Designing a minibinder for a bacterial YCII-related domain-containing protein

The target is a bacterial YCII-related domain-containing protein.

Target sequence: MRYVLFYESADDVMPLAMQHFPAHQAHWQPFAEAGTLLGIGTFGDPQTEGSMAIFRTREAAEEFARADPFVLNGVVKNWVVRAWDDAMST

Starting binder sequence: SVYVSSLEVEFDNKTKGKKEPVELEAKFDEDDDLVNLKYSIDGEDYEIKRDYSVKVKGKRIKKKEVEEIFKNPSNESLKELFKLLS

Here is the predicted structure of the unmutated complex.
């Protein structure tokens, strides 16, 4: 079982993202090093499609979102965590 | 090596009717991989460092890609660059 954190971008996201990107990058690095963050990236059009990250546990996904500078500073206007059953795992 | 670009952009809602000056300085290593990006918005300075020796995901961004993106500097250049950084 994986847990996918979906981010919805604020309106006019580009200037907000540029202002907070260094802090956001620093935020996700410890999660990746601990092995709880499995993937992170943006969809094809981040303004309209947002971004997502994949976590090993729901608790890690929620902890990540609640402390993320992008969430705290309004770059992300809404987030949700969904359980994702990886059909390729055996 | 160093690549510098300067542009003025109008972001949609926040800067409506106002142009925002953006200054960018990209530094590349011997392999032309991006290792440092400095930029300023509204008089505030920001810095992104990329370290390819760590295990954390970080795609290599080539000097040629940055030069092509900023061939005609615009809002789309900024969007494309930050998509590569993401």
């Amino acid at each position: 079982m994986r847990y996918v954190l979906f981010y919805e971008s604020a309106d006019d996201v580009m200037p907000l993202a540029m202002q907070h990107f260094p802090a956001h990058q620093a935020h996700w690095q410890p999660f990746a090093e601990a092995g709880t963050l499995l993937g992170i990236g943006t969809f094809g059009d981040p303004q309209t499609e947002g971004s997502m990250a994949i976590f090993r546990t729901r608790e890690a996904a929620e902890e990540f979102a609640r402390a993320d500078p992008f969430v705290l500073n309004g770059v992300v206007k809404n987030w949700v965590v969904r359980a994702w059953d990886d059909a390729m795992s055996t | 090596s160093v690549y510098v670009s300067s542009l003025e952009v109008e972001f949609d809602n926040k800067t409506k009717g106002k142009k925002e000056p953006v200054e960018l300085e990209a530094k590349f290593d011997e392999d032309d991989d991006l290792v440092n990006l400095k930029y300023s918005i509204d008089g505030e300075d920001y810095e992104i460092k990329r370290d390819y020796s760590v295990k954390v995901k970080g795609k290599r961004i080539k000097k040629k890609e940055v030069e092509e993106i900023f061939k005609n500097p615009s809002n789309e250049s900024l969007k494309e660059l930050f998509k590569l950084l993401s």

Every structure and binding effect described here is a computed prediction, not a measurement.

1. The binder mutation I48Q, on strand 4, leaves predicted binding essentially unchanged. Isoleucine rests against the target's F21 and P22, while glutamine keeps F21 and trades P22 for a hydrogen bond to target Q25. The backbone of binder V56 also gains a hydrogen bond to target Q29. The new polar contacts may simply offset the lost nonpolar one, and the starting design remains the baseline.

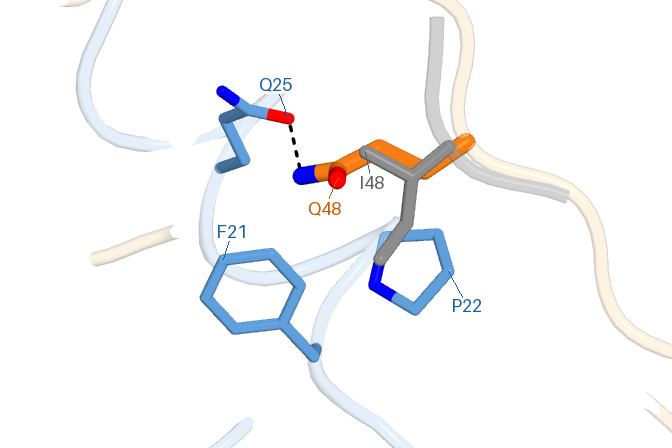
I48Q, with the old side chain in gray, the new one in orange and target residues F21, P22 and Q25 in blue. Throughout, dashed lines are the polar contacts of just the one model drawn; some don't hold up in repeat predictions, and the text doesn't count them.

2. With N13Y, on strand 1, the binder is predicted to bind more tightly. Asparagine touches the target's D12 and makes a backbone hydrogen bond to it. Tyrosine instead lies against target M14 and P15, which binder F11 stops touching. A broad ring plausibly suits these nonpolar side chains, and N13Y enters the baseline.

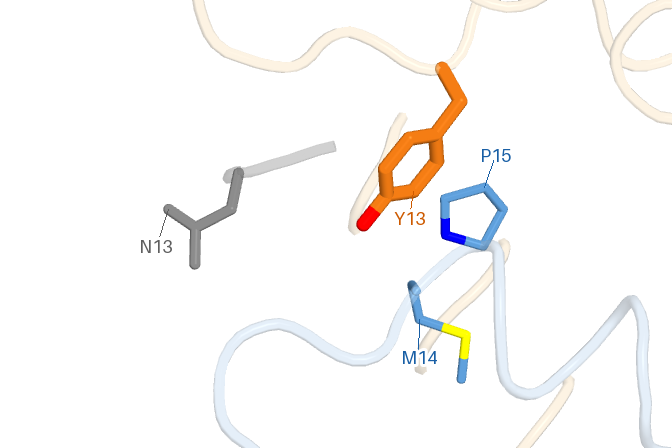
N13Y beside target M14 and P15, with the old binder laid onto the new pose.

3. Pairing I41V on strand 3 with Y46F on strand 4 has a negative predicted effect. The smaller valine keeps target Q19 but touches M18 in place of P15. Phenylalanine meets target Q19 and P22 just as tyrosine does. Either the shorter reach at 41 or the missing hydroxyl at 46 could be responsible, and neither mutation is kept.

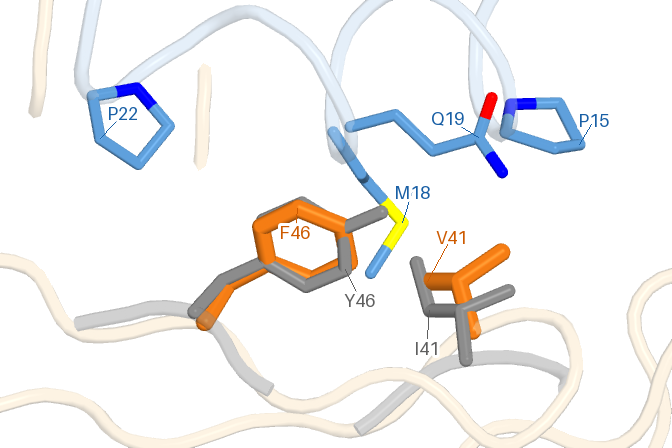
I41V and Y46F with target P15, M18, Q19 and P22.

4. L85F and S86T, at the end of helix 2 and just beyond it, are together computed to be unfavorable. Leucine spans the target's M18 and F21, whereas phenylalanine keeps F21, loses M18 and forms a backbone hydrogen bond to Q25. Binder position 86 moves from target T42 to I40. Binder L81 also loses target M18, so disturbed packing there may contribute, though the two mutations cannot be judged separately. The baseline stands.

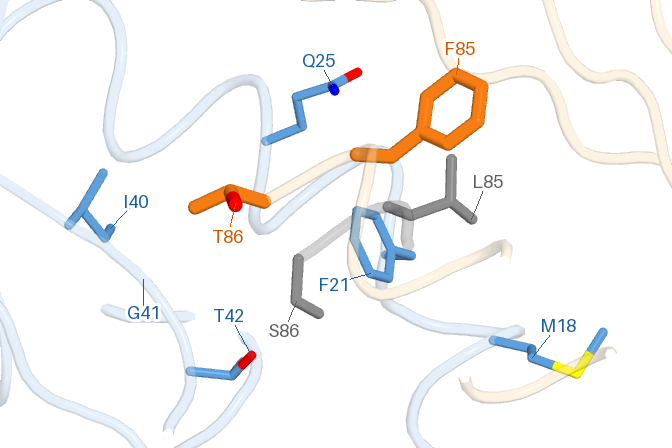
L85F and S86T among target M18, F21, Q25, I40 and T42.

5. A variant carrying Y39I on strand 3 and R50E on strand 4 is predicted to bind much more weakly. Binder Y39 both lies against target M18 and hydrogen-bonds to its backbone, while isoleucine only grazes that residue and has no hydroxyl to offer. Binder R50 has just a marginal contact with target Q25, and glutamate finds no lasting partner. Losing the tyrosine looks the likelier cause, although the charge reversal may also matter. Both mutations are dropped.

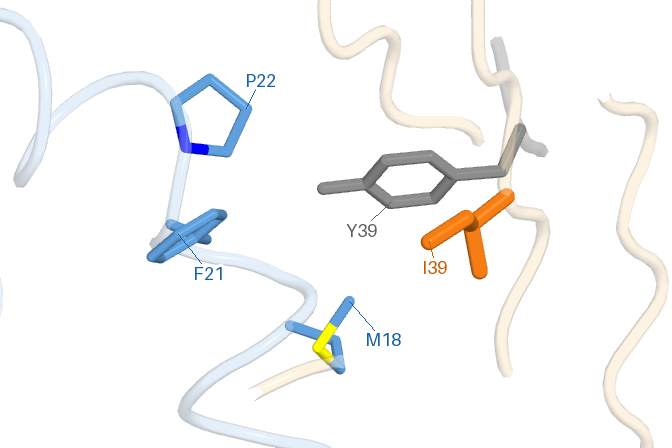
Y39I near target M18, F21 and P22.

6. The modelled interface deteriorates with Y46H. On strand 4, tyrosine reaches both Q19 and P22 of the target, but histidine retains only Q19. Nearby, binder I41 shifts from target Q19 to M18. The smaller, more polar ring probably covers this stretch of target helix less well, so Y46 stays.

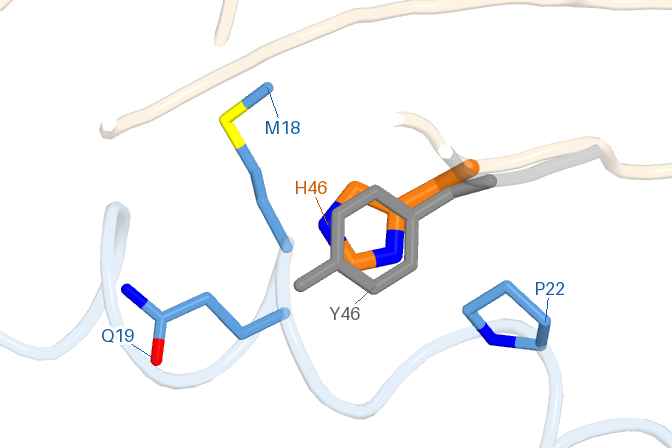
Y46H alongside target M18, Q19 and P22.

7. For K83S, on helix 2, the predicted effect is negative. Lysine leans on the target's P46, and serine gives that up for a hydrogen bond to target T42. Binder L78 and L81 also lose touch with target P15 and M18, respectively. The new bond apparently cannot replace the packing that lysine's long carbon chain supplies, and the baseline keeps K83.

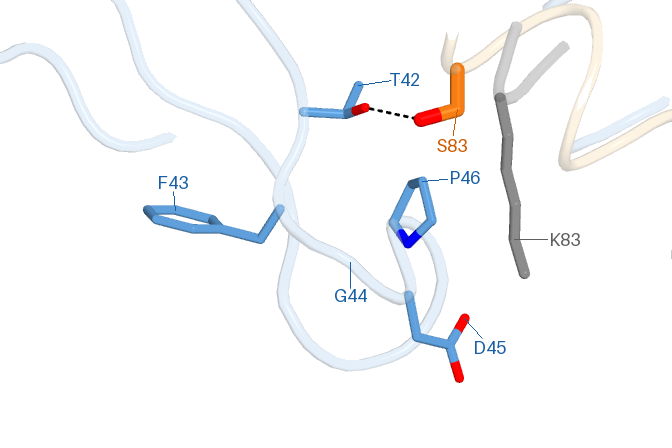
K83S and the target segment from T42 to P46.

8. F82Y, also on helix 2, is computed to be strongly favorable. Phenylalanine already sits in a hydrophobic pocket formed by target M14, A17, M18, F21 and F70. Tyrosine preserves all of this and extends to target T42 and P46, while binder Y46 gains a hydrogen bond to target Q19. The added hydroxyl has no hydrogen bond of its own to the target in the model, so the benefit may come from filling the pocket more completely. F82Y joins N13Y in the baseline.

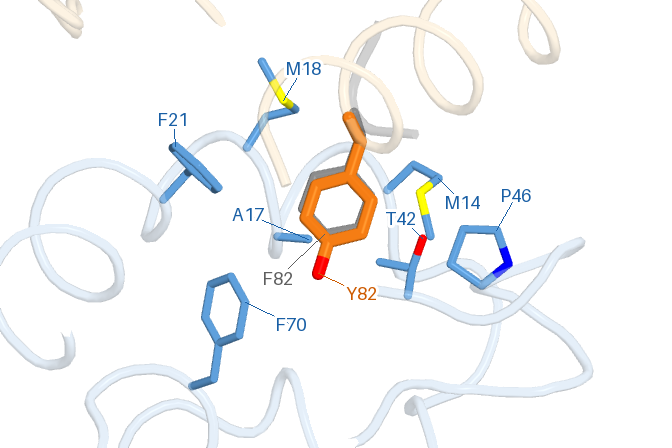
F82Y surrounded by target M14, A17, M18, F21, T42, P46 and F70.

9. Y39M has a large negative predicted effect. Methionine still touches the target's M18 from strand 3, but it cannot reproduce tyrosine's hydrogen bond to that residue's backbone. Together with the earlier variant containing Y39I, this suggests that nonpolar contact alone is not enough here, and that a rigid ring holding a hydroxyl in place matters. Y39 is retained.

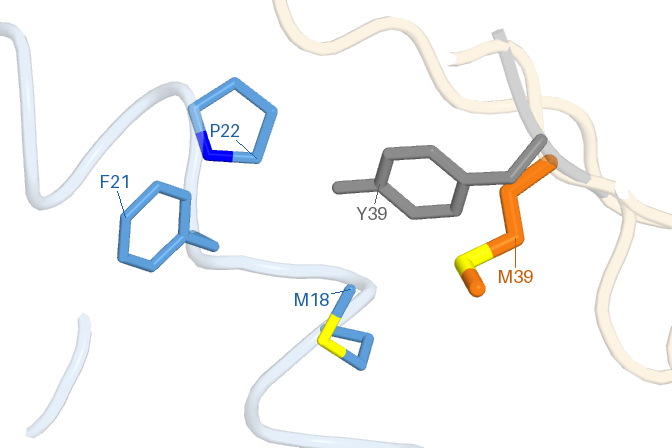
Y39M with target M18, F21 and P22.

10. When L78Y is introduced on helix 2, the modelled interface deteriorates sharply. Leucine fits among target M14, P15 and M18, whereas tyrosine misses P15. Binder E20 and I41 lose that proline too, and the hydrogen bond from binder Y46 to target Q19 disappears. The bulkier side chain may be pushing the neighboring surfaces apart, and the variant is set aside.

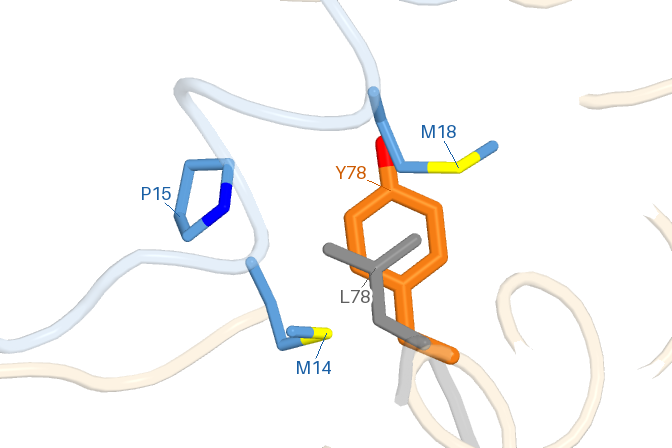
L78Y next to target M14, P15 and M18.

11. The strand 2 mutations E20I and V22I together have a positive predicted effect. Binder position 20 touches target P15 before and after, and isoleucine is plausibly a better partner for the nonpolar proline ring than charged glutamate. Position 22 makes no consistent target contact in either form. Elsewhere, binder Y13 and T15 gain hydrogen bonds to target D12. Neither mutation can be credited alone, and both pass into the baseline.

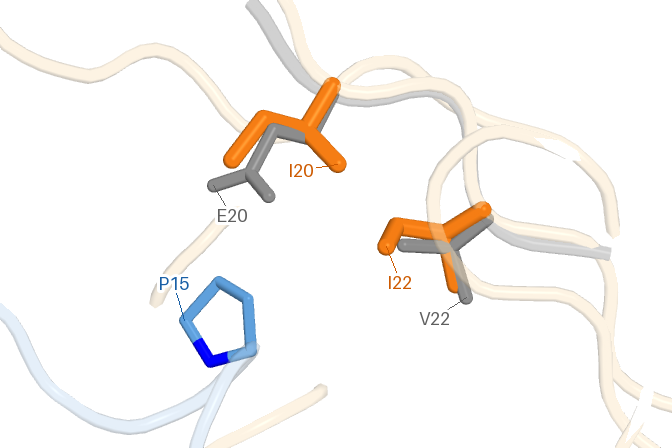
E20I and V22I with target P15.

12. With L81R on helix 2, the binder is predicted to bind far more weakly. Leucine sits against the target's M18, while arginine leaves it and merely brushes M14. Binder I41 and L78 both lose target P15 as well. A long, charged side chain is probably hard to accommodate in this methionine-rich patch, so L81 remains.

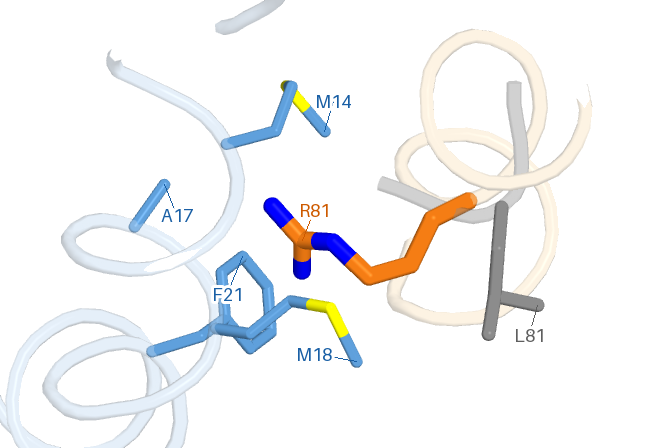
L81R near target M14, A17, M18 and F21.

13. Y13N, which restores the starting residue on strand 1, is computed to be highly unfavorable. Tyrosine hydrogen-bonds to target D12 and covers M14 and P15, whereas asparagine reaches only D12, bonding to its backbone. Binder F11 takes over the uncovered pair, but binder I20 and L78 lose target P15, and binder T15 loses its hydrogen bond. This supports the idea that the ring helps organize this edge of the interface, and Y13 stays.

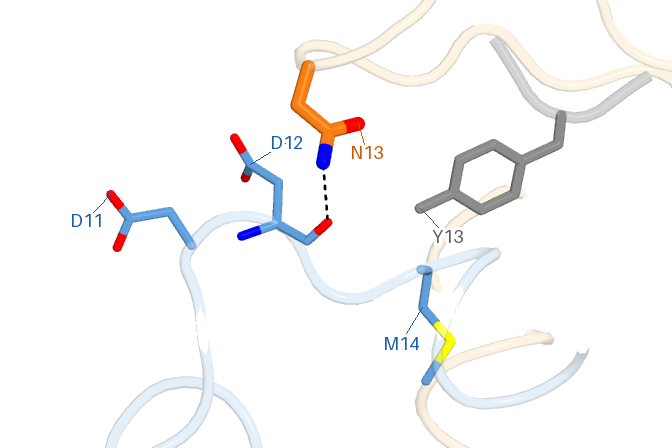
Y13N beside target D11, D12 and M14, with the old binder laid onto the new pose.

14. Combining K49A on strand 4 with K79F on helix 2 makes the modelled interface deteriorate greatly. Binder K49 hardly meets target Q25, and alanine has no stable contact. Binder K79 does more, lying along target M14, D45 and P46 and forming a salt bridge with D45. Phenylalanine touches target M14 and Q47 but cannot pair with the acid. That lost charge pair is the likelier explanation, though it is not tested alone. Neither mutation is carried forward.

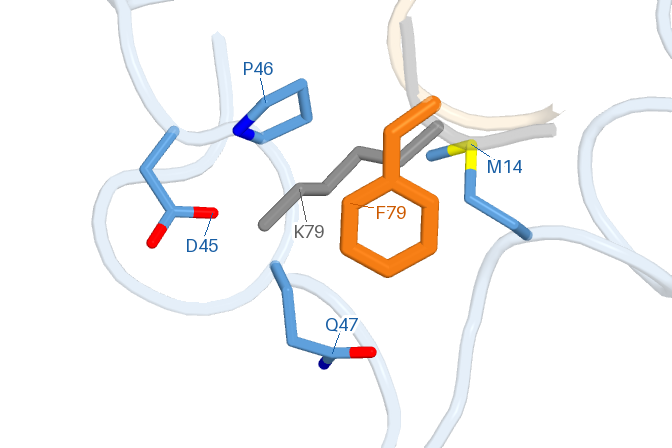
K79F among target M14, D45, P46 and Q47.

15. The L81W variant is predicted to bind more weakly. Like leucine, tryptophan contacts target M18 from helix 2. Binder I41 and I48 gain contacts with target M18 and P22, respectively, while binder V56 loses target E33. These changes do not clearly explain the result, although the smaller penalty than with arginine fits a preference for nonpolar residues. The baseline keeps leucine.

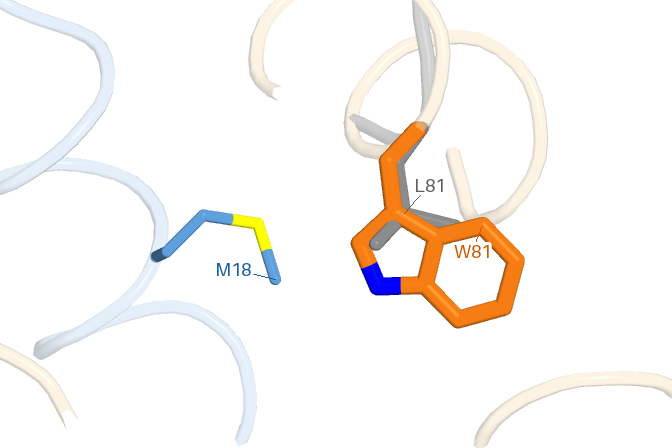
L81W against target M18.

16. L78F is computed to be unfavorable. As with tyrosine at this helix 2 position, the ring holds on to target M14 and M18 but loses P15. Both aromatic replacements fall short, which suggests that leucine's compact, branched shape fits better, and tyrosine's extra hydroxyl may account for its larger penalty. L78 is retained.

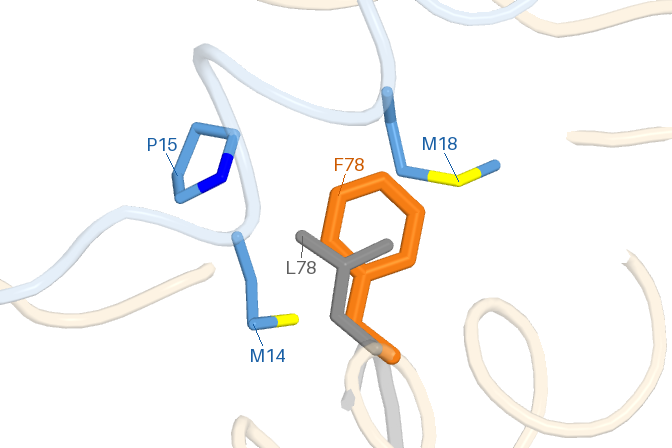
L78F with target M14, P15 and M18.

17. The predicted effect of K83L is negative. In the current baseline, this helix 2 lysine touches target G44 and P46 and donates a hydrogen bond to the G44 backbone. Leucine keeps only P46. Since serine also falls short, the position seems to favor length and a polar tip together, and lysine stays.

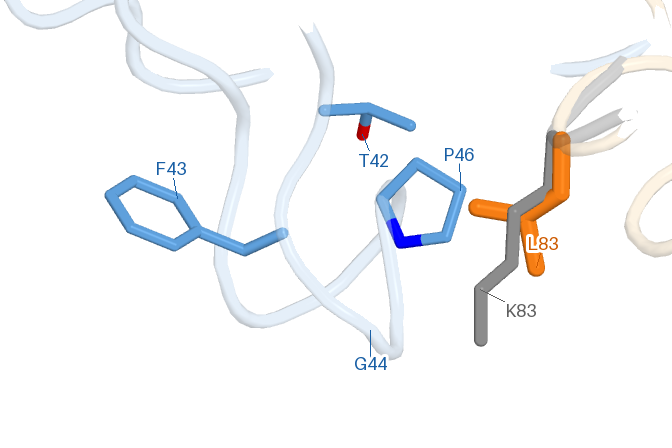
K83L beside target T42, F43, G44 and P46.

18. With E47T on strand 4 and K79I on helix 2, the modelled interface deteriorates. Binder position 47 only skims target P22 with either side chain. Isoleucine at 79 keeps target M14 but loses P46 and the salt bridge to D45, and binder Y82 slips away from target T42. Both variants that remove K79 point to the value of its charge, though each carries a second mutation. The baseline is unchanged.

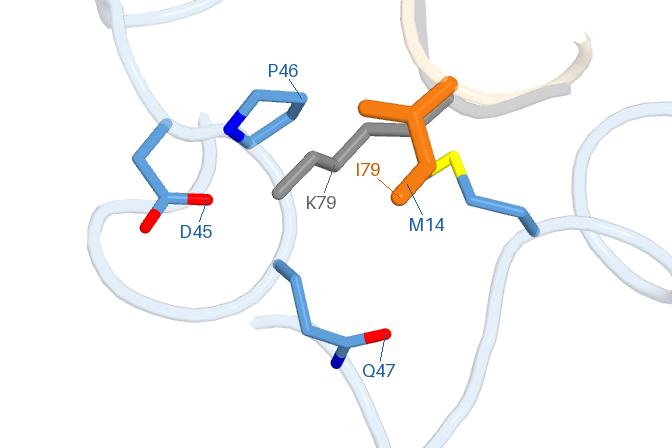
K79I near target M14, D45, P46 and Q47.

19. T15Y on strand 1 and I41F on strand 3 give a variant predicted to bind much more weakly. Tyrosine touches target D12 and P15 but lacks threonine's hydrogen bond to D12. Phenylalanine adds target M18 to isoleucine's contacts with P15 and Q19. Meanwhile, binder Y13 loses its hold on target D12, and binder I20 loses target P15. One or both new rings may be crowding out their neighbors, and neither is kept.

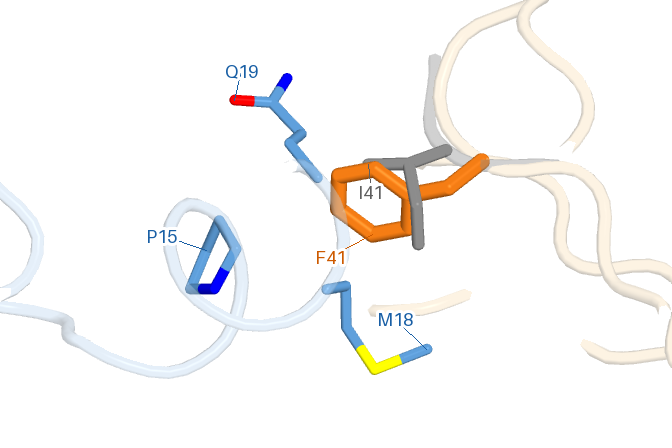
I41F with target P15, M18 and Q19.

The best design overall is variant 11, which carries N13Y, E20I, V22I and F82Y. It is predicted to bind much more tightly than the starting design, and its interface is modelled with confidence.

Final binder sequence: SVYVSSLEVEFDYKTKGKKIPIELEAKFDEDDDLVNLKYSIDGEDYEIKRDYSVKVKGKRIKKKEVEEIFKNPSNESLKELYKLLS

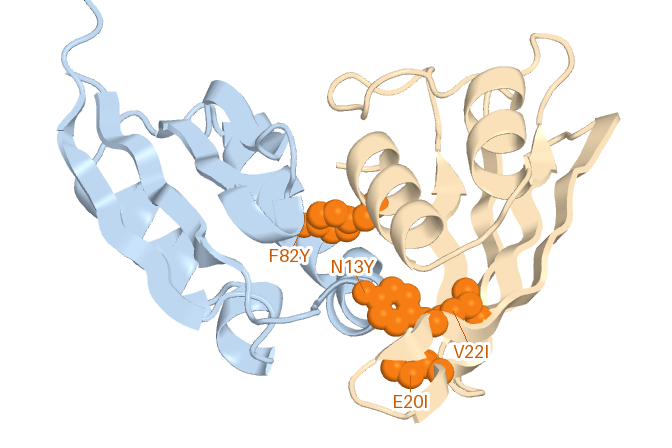
The whole final complex, with the target in pale blue, the binder in pale orange and side chains that differ from the start as orange spheres.

The predictions favor a binder that closely covers the target's nonpolar patch at M14, P15, M18 and F21, with tyrosines at three key positions. Binder Y82 fills the pocket and reaches target T42 and P46. Binder Y39 rests on target M18 and hydrogen-bonds to its backbone, and binder Y13 covers target M14 and P15 while bonding to D12. Between these rings, the models prefer medium-sized aliphatic side chains: leucine at binder positions 78 and 81 and, on the evidence of paired mutations, leucine at 85 and isoleucine at 20 and 41.

Around the rim, the predictions favor side chains with a polar group. Binder K83 reaches the backbone of target G44, and binder Y46 lies against target Q19. Binder K79 pairs with target D45 and binder T15 bonds to target D12, though neither is tested alone. The changes to avoid, by these predictions, are a large or charged residue at binder position 81, an aromatic ring at 78, replacing the tyrosine at 13 or 39, and removing the lysines that face the target's G44 to P46 loop.